Side-chain substitutions in a minibinder against a metal/formaldehyde-sensitive transcriptional repressor

The target, a metal/formaldehyde-sensitive transcriptional repressor, has the sequence: MPHSPHEKKRALARVRRLRGQCDALERALQAGADCAPVLQQIAAIRGAVNGLMSQVLEAHIREDFGHAAASDAQRAERVQDLLGLVRSYLK

The starting 64-residue minibinder is: DEELRELIEEFKNLMEDVLDFIAAFISAPEDGDSEEKREEFREFMERHSAQQEEVLRRIEELLA

The two are predicted to dock like this:
Amino acid sequence: MPHSPHEKKRALARVRRLRGQCDALERALQAGADCAPVLQQIAAIRGAVNGLMSQVLEAHIREDFGHAAASDAQRAERVQDLLGLVRSYLK
Amino acid sequence: DEELRELIEEFKNLMEDVLDFIAAFISAPEDGDSEEKREEFREFMERHSAQQEEVLRRIEELLA
């Protein structure tokens, strides 16, 4: 992912949208919104941010293995271990 | 409640820190330090996950 200008642009667009969601959360707090809607916004932001982190790391790992031309079963297991760690944020 | 408001603002700041990190990671110059970049990403994720979980836990405790 980090090596493709197209993919960088898409990921940065997602970053911008999430910054907007953080701004909306702040505005809701300032307006005195009820706890339930605020908690829903928090959950949505957390899930989207964690999902973006996982996507960016996964893309980076895939590009590395493609460039290295080293298809090692041990490397595949390391990638799965890293992805498992990232996925724990989604719980 | 003032404590709840402070915790939610801390959550917002943590998310913005993640977004800043992701933007910097994506924008970093392409060079030969791929392993270093992956390690940096992993370390950030582990630290941030712990901070995020602690803040969310405290928010849930206040609302219980």
């Amino acid at each position: 992912m980090p090596h493709s200008p197209h993919e960088k642009k898409r990921a940065l667009a997602r970053v911008r949208r999430l910054r907007g969601q953080c701004d909306a959360l702040e505005r809701a707090l300032q307006a005195g919104a009820d706890c339930a809607p605020v908690l829903q916004q928090i959950a949505a932001i957390r899930g989207a941010v964690n999902g973006l982190m996982s996507q960016v790391l996964e893309a980076h790992i895939r590009e590395d293995f493609g460039h290295a031309a080293a298809s090692d079963a041990q490397r595949a297991e390391r990638v799965q271990d890293l992805l498992g760690l990232v996925r724990s944020y989604l719980k | 409640d003032e404590e709840l408001r402070e915790l939610i603002e801390e959550f917002k700041n943590l998310m913005e820190d993640v977004l800043d990190f992701i933007a910097a990671f994506i924008s970093a110059p392409e060079d030969g330090d791929s392993e270093e970049k992956r390690e940096e990403f992993r370390e950030f994720m582990e630290r941030h996950s712990a901070q995020q979980e602690e803040v969310l836990r405290r928010i849930e405790e206040l609302l219980a």

The site is a largely helical, hydrophobic surface that includes target Val15, Leu25, Ile42, Val49, Met53 and Val56, bordered by charged Arg19, Glu26, Arg46 and Asp64. Both binder helices lie against it. Each mutant derives from the best design so far, called the parent. All structures and effects here are computed predictions, unverified by measurement.

1. The first mutant combines p.Leu19Met, p.Lys37Met and p.Arg38Ile. Binder Leu19 rests on target Val15, Leu18 and Arg19, Lys37 grazes target His60, and Arg38 pairs with target Asp64. Predicted affinity following these substitutions turns out lower. Met19 adds target Cys22, but Ile38 cannot form the salt bridge, a plausible part of the cost.

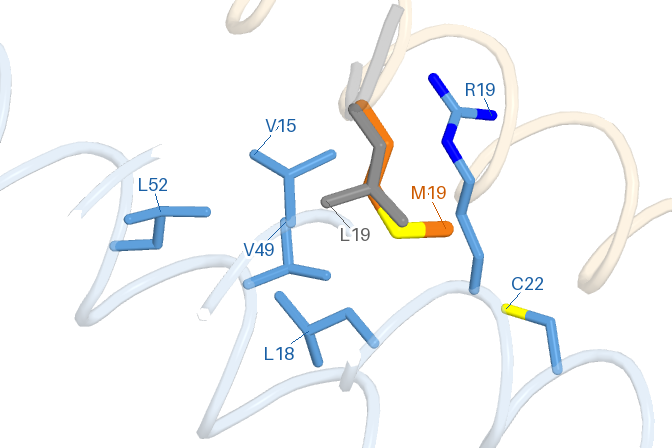
The p.Leu19Met substitution, with the old side chain gray, the new one orange, and target residues including Val15, Leu18 and Arg19 blue. These views use one predicted model apiece and draw its polar contacts as dashes; the discussion ignores those that don't recur across predictions.

2. The substitution p.Met45His replaces a methionine in the second helix that touches target Met53, Leu57 and Val86. It boosts modelled affinity and is carried forward. His45 retains only target Met53, so the contacts do not explain the gain.

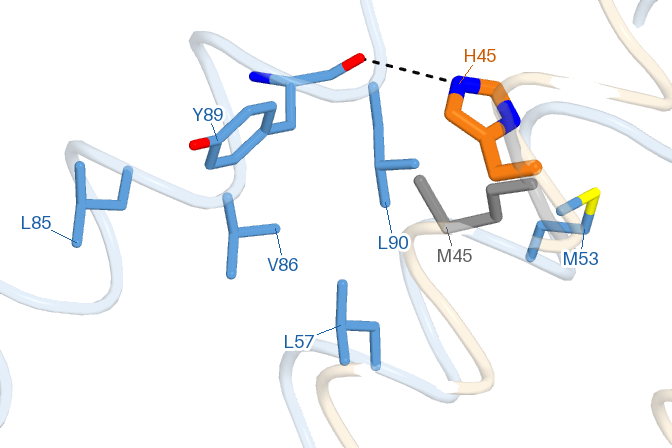
The p.Met45His substitution beside target Met53, Leu57, Val86 and Tyr89.

3. Next come p.Lys37Arg, p.Phe44Trp and p.Gln52His. Binder Lys37 and Phe44 brush target His60 and Met53, respectively, while Gln52 hydrogen-bonds to target Arg46. Set against the parent, this mutant is predicted to be a far weaker binder. It cannot be placed reliably on the target, so a lost hydrogen bond or crowding by tryptophan remains conjecture.

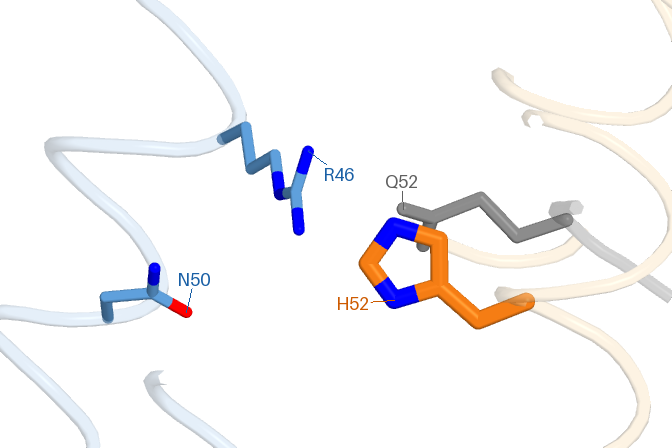
The p.Gln52His substitution beside target Arg46 and Asn50.

4. This mutant carries p.Ile22Phe, p.His45Tyr and p.Leu56Val. Binder Ile22 sits among target Val15, Leu52 and Met53, His45 meets target Met53, and Leu56 lies against target Arg46. The changes are expected to leave the binder far less able to bind. Tyr45 hydrogen-bonds to the backbone of target Tyr89, but Phe22 loses target Val15, and binder Val18 leaves target Val49 and Met53. The larger rings may disturb the first helix's fit.

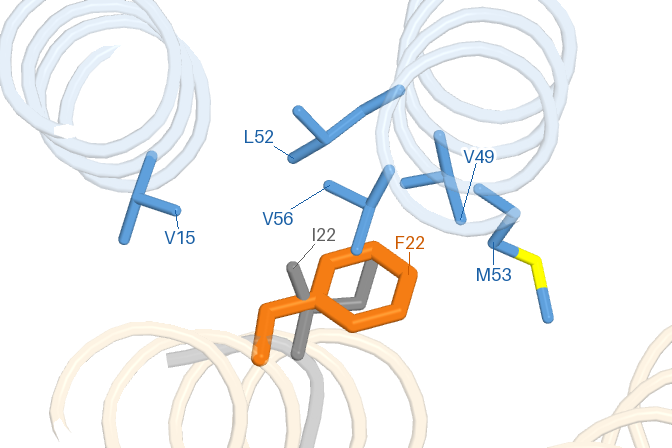
The p.Ile22Phe substitution among target Val15, Leu52 and Met53.

5. The substitution p.Asp20Tyr alters a first-helix aspartate that forms a salt bridge with target Arg19. Computed affinity turns out much lower. Tyr20 finds no lasting contact, which suggests that the charge pair matters and that a neutral ring cannot replace it.

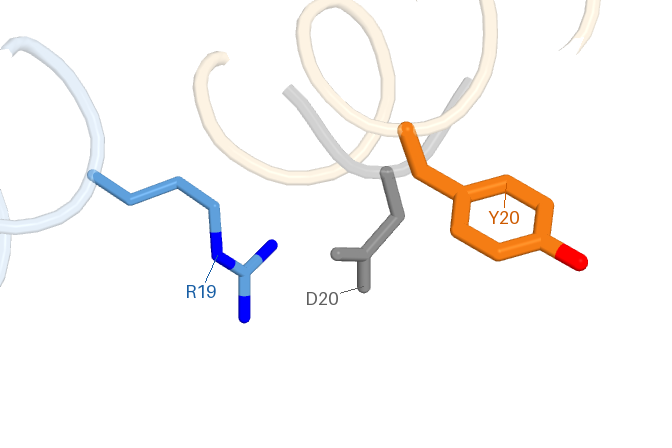
The p.Asp20Tyr substitution beside target Arg19.

6. Here p.Ile22Thr accompanies p.Ala23Leu and p.Phe44Leu. Binder Ile22 contacts target Val15, Leu52 and Met53, Ala23 skims target Leu12 and Arg19, and Phe44 grazes target Met53. The combination severely compromises predicted affinity. Leu23 reaches target Val15, but Thr22 keeps only target Leu52 and may be too small and polar for this hydrophobic patch.

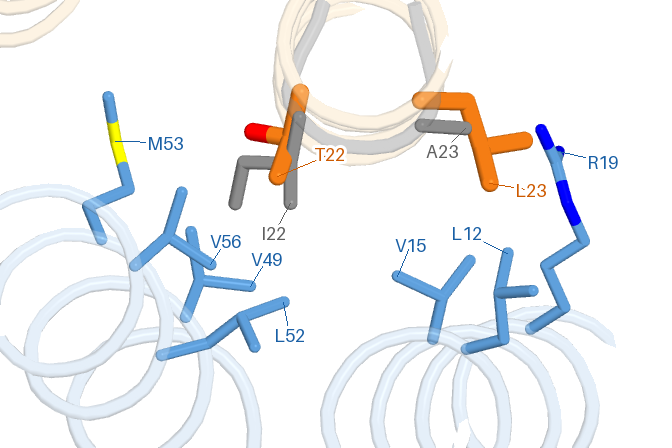
The p.Ile22Thr and p.Ala23Leu substitutions near target Val15, Arg19, Leu52 and Met53.

7. The substitutions p.Glu16Gly, p.Phe25Ile and p.Ile59Leu come together. Binder Glu16 touches target Cys22 near the like-charged Asp23, Phe25 covers target Val56 and His60, and Ile59 brushes target Leu39. Relative to the parent, the mutant is modelled as a much weaker binder. Gly16 loses target Cys22 and Ile25 loses target His60. Reduced packing may contribute, as may glycine's tendency to destabilize helices.

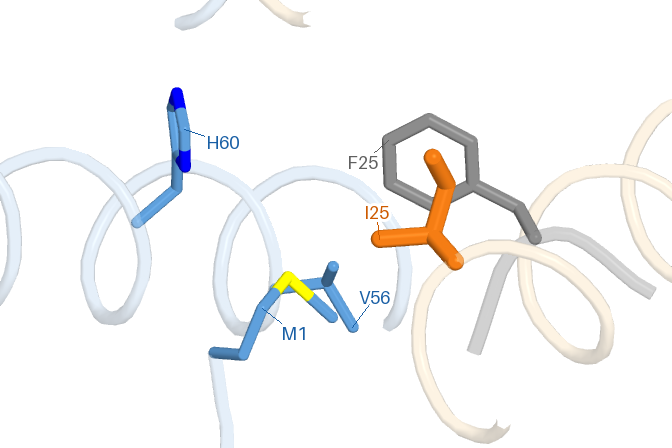
The p.Phe25Ile substitution beside target Met1, Val56 and His60.

8. The substitution p.Leu19Phe enlarges the side chain facing target Val15, Leu18 and Arg19. It is expected to leave the binder far less able to bind. Phe19 adds target Cys22, while binder Ile8, Phe11 and Lys12 lose target Val38, Arg46 and Cys22, respectively. The added bulk probably shifts the first helix.

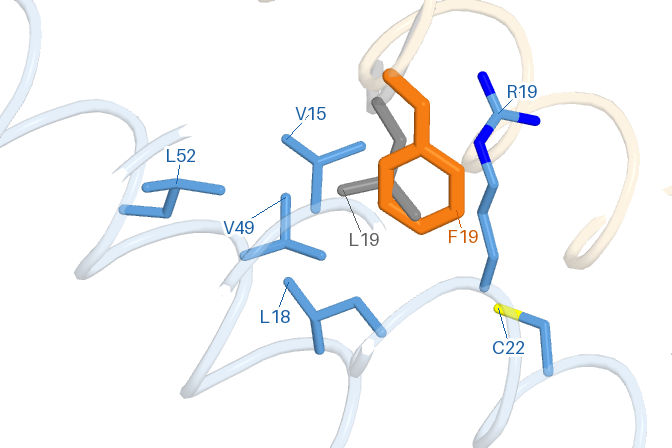
The p.Leu19Phe substitution among target Val15, Leu18, Arg19 and Cys22.

9. Now p.Leu19Phe appears with p.Leu4Met and p.Arg5Gln. Binder Leu19 again starts against target Val15, Leu18 and Arg19, while Leu4 grazes target Cys35 and Arg5 skims target Leu29 and Gly32. Predicted affinity turns out lower. Met4 gains target Leu29, but binder Ile8 leaves target Leu25, Val38 and Ile42, again consistent with a displaced helix.

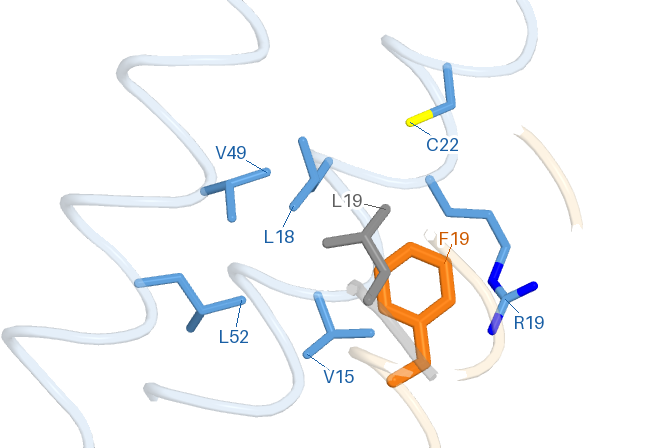
The p.Leu19Phe substitution near target Val15, Leu18, Arg19 and Val49.

10. This mutant combines p.Ile8Thr, p.Glu16Leu and p.Leu19Ala. Binder Ile8 contacts target Leu25, Leu29, Val38 and Ile42, Glu16 lies by target Cys22 and Asp23, and Leu19 meets target Val15, Leu18 and Arg19. The set boosts computed affinity and passes into the parent. Thr8 loses target Val38, Leu16 spans target Arg19 and Cys22, and Ala19 keeps only target Arg19. Relief of charge repulsion and reduced bulk may both help, though neither is isolated.

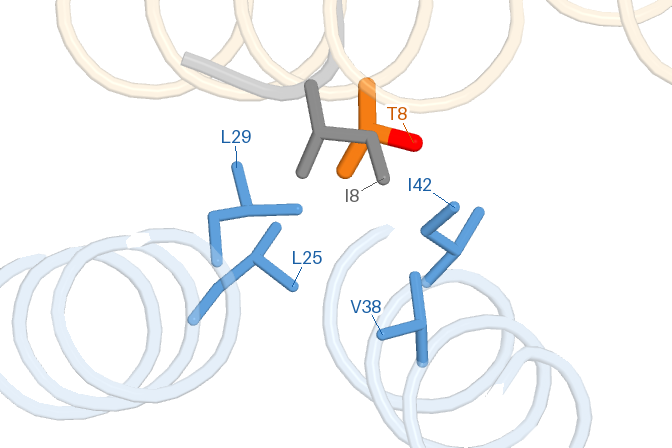
The p.Ile8Thr substitution among target Leu25, Leu29, Val38 and Ile42.

11. The reversions p.Thr8Ile and p.Ala19Leu join p.His45Val. Binder Thr8 touches target Leu25, Leu29 and Ile42, Ala19 meets target Arg19, and His45 now contacts target Met53 and Ser88. Against the parent, this is predicted to be a far weaker binder. Ile8 and Leu19 recover their former contacts, and Val45 moves to target Leu85 and Tyr89. More hydrophobic contact is apparently insufficient, but the responsible substitution is unclear.

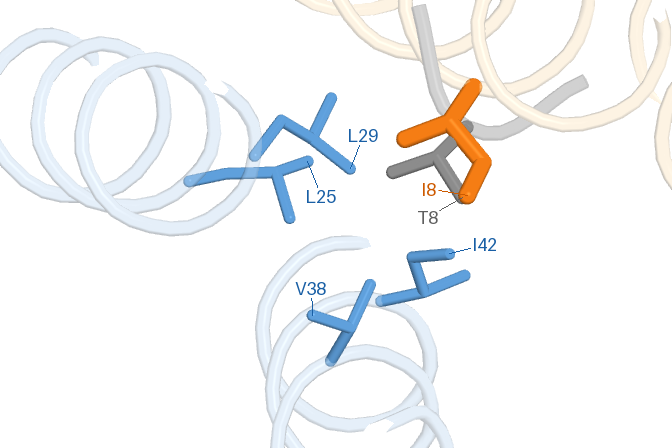
The p.Thr8Ile substitution among target Leu25, Leu29, Val38 and Ile42.

12. The substitution p.Ser27Met changes a serine in marginal contact with target Lys8 and Leu12. It is expected to leave the binder about as able to bind, and the parent stands. Met27 only grazes target Leu12, suggesting a peripheral position.

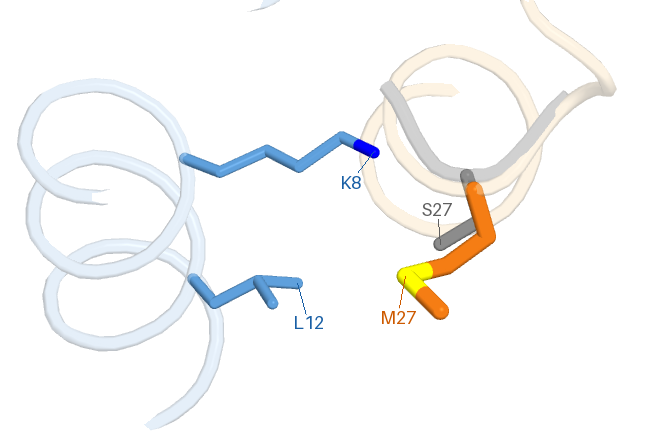
The p.Ser27Met substitution beside target Lys8 and Leu12.

13. Next are p.Phe11Met, p.Ile26Arg and p.His45Trp. Binder Phe11 lies on target Ile42, Ile45 and Arg46, Ile26 on target Ala11, Leu12 and Val56, and His45 on target Met53 and Ser88. Modelled affinity turns out much lower. No dependable arrangement of the complex emerges, although a charge entering the nonpolar patch at binder position 26 is one possible cause.

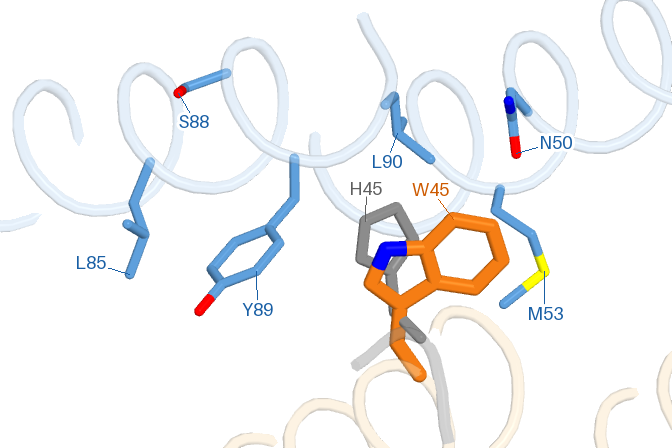
The p.His45Trp substitution near target Met53, Ser88 and Tyr89.

14. This mutant carries p.Leu16Val, p.Arg38His and p.Leu56Gln. Binder Leu16 spans target Arg19 and Cys22, Arg38 forms salt bridges with target Asp64 and Asp81, and Leu56 rests on target Arg46. The combination greatly compromises predicted affinity. Val16 keeps only target Cys22, His38 loses the bridges, Gln56 makes scant contact, and binder Gln52 no longer hydrogen-bonds to target Arg46. Any of these losses could contribute.

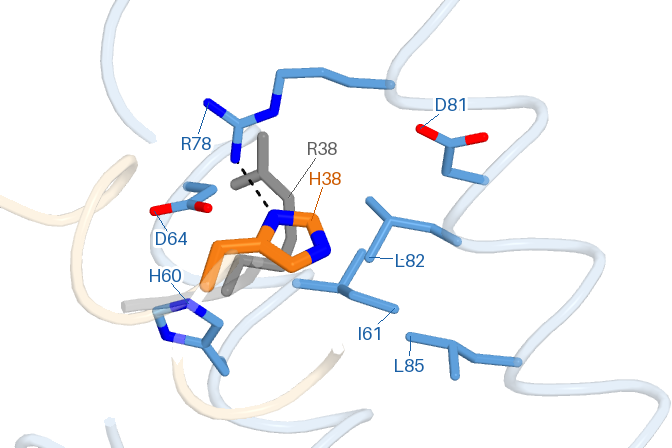
The p.Arg38His substitution near target His60, Asp64 and Asp81.

15. Here p.Ile22Gln and p.Ile26Asn accompany p.Glu46Asp. The binder isoleucines together cover target Ala11, Leu12, Val15, Leu52 and Val56, whereas Glu46 only brushes target Ser88. Set against the parent, the mutant is computed to be a far weaker binder. Its placement is uncertain, but polar amides probably suit this hydrophobic surface poorly.

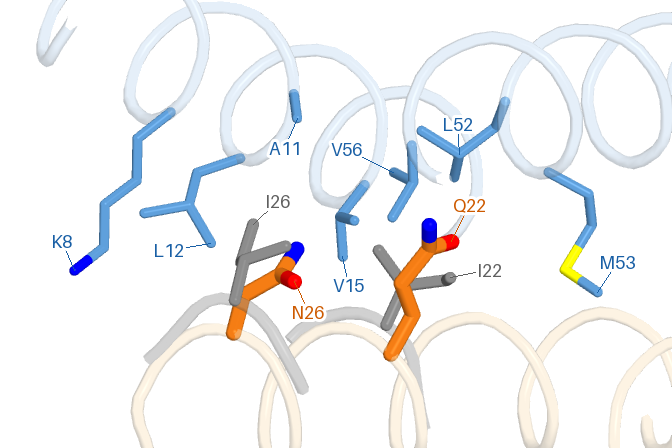
The p.Ile22Gln and p.Ile26Asn substitutions, laid onto the parent's pose, near target Leu12, Val15, Leu52 and Val56.

16. The substitutions p.Leu4Phe, p.Ala23Asp and p.Ser27Gln lie toward the ends of the first helix. Binder Leu4 touches target Cys35, Ala23 skims target Leu12, Val15 and Arg19, and Ser27 grazes target Lys8 and Leu12. They are expected to leave the binder better able to bind, and are retained. Phe4 covers target Cys35, Val38 and Leu39, Asp23 forms a salt bridge with target Arg19, and Gln27 stays marginal. The ring and the charge pair are plausible contributors, but their effects cannot be separated.

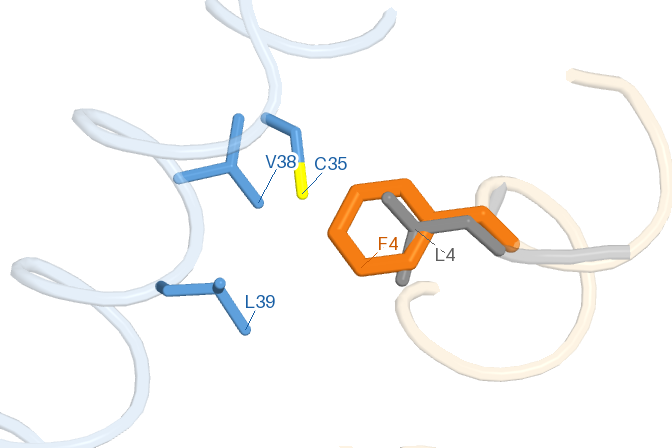
The p.Leu4Phe substitution beside target Cys35, Val38 and Leu39.

17. The substitution p.Glu30Thr alters a binder loop residue that touches and hydrogen-bonds to target His3. Predicted affinity turns out essentially unchanged, and the parent is kept. Thr30 contacts target Met1 and His3, perhaps offsetting the lost hydrogen bond.

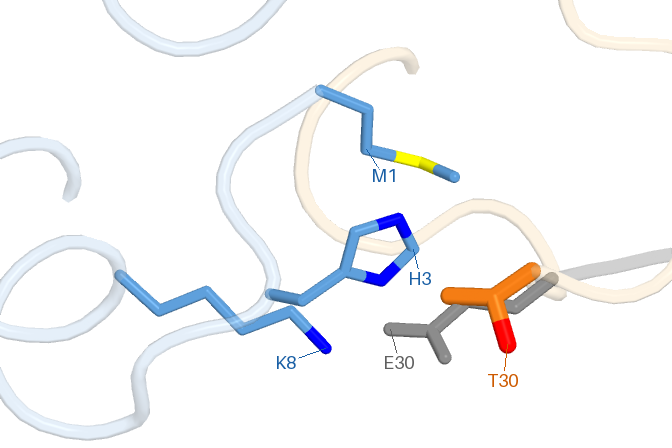
The p.Glu30Thr substitution beside target Met1, His3 and Lys8.

The best design is mutant 16, which carries p.Leu4Phe, p.Ile8Thr, p.Glu16Leu, p.Leu19Ala, p.Ala23Asp, p.Ser27Gln and p.Met45His. Its interface is modelled with confidence, and it is predicted to bind far better than the start. Its sequence is: DEEFRELTEEFKNLMLDVADFIDAFIQAPEDGDSEEKREEFREFHERHSAQQEEVLRRIEELLA

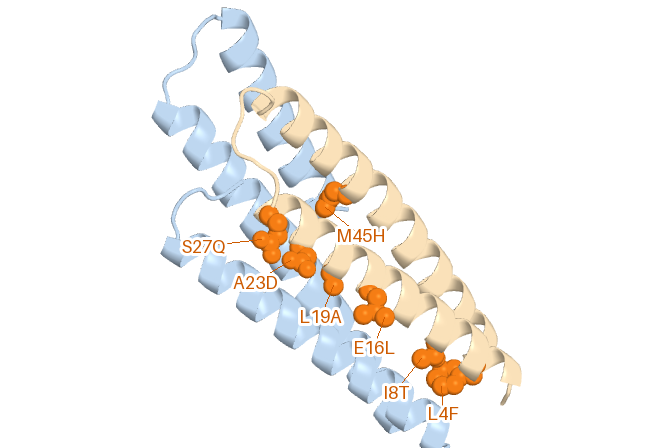
The final complex, with the target pale blue, the binder pale orange, and side chains that differ from the start as orange spheres.

The predictions favor a first helix that lays nonpolar side chains along the target's hydrophobic surface: binder Phe4, Phe11, Met15, Leu16, Val18, Ile22, Phe25 and Ile26. Among them sit the smaller Thr8 and Ala19, favored as a set with Leu16, while the acidic Asp20 and Asp23 engage target Arg19. On the second helix, they favor binder Arg38 facing target Asp64, Glu77 and Asp81, binder Phe41 and His45 against target Met53, and binder Gln52 and Leu56 at target Arg46. In the final model, His45 also hydrogen-bonds to target Ser88.

The predictions most clearly disfavor an aromatic ring at binder position 19 or in place of Asp20. Combined substitutions also argue, less directly, against polar residues at binder positions 22 and 26, hydrophobic or larger replacements for His45, and loss of the positive charge at position 38.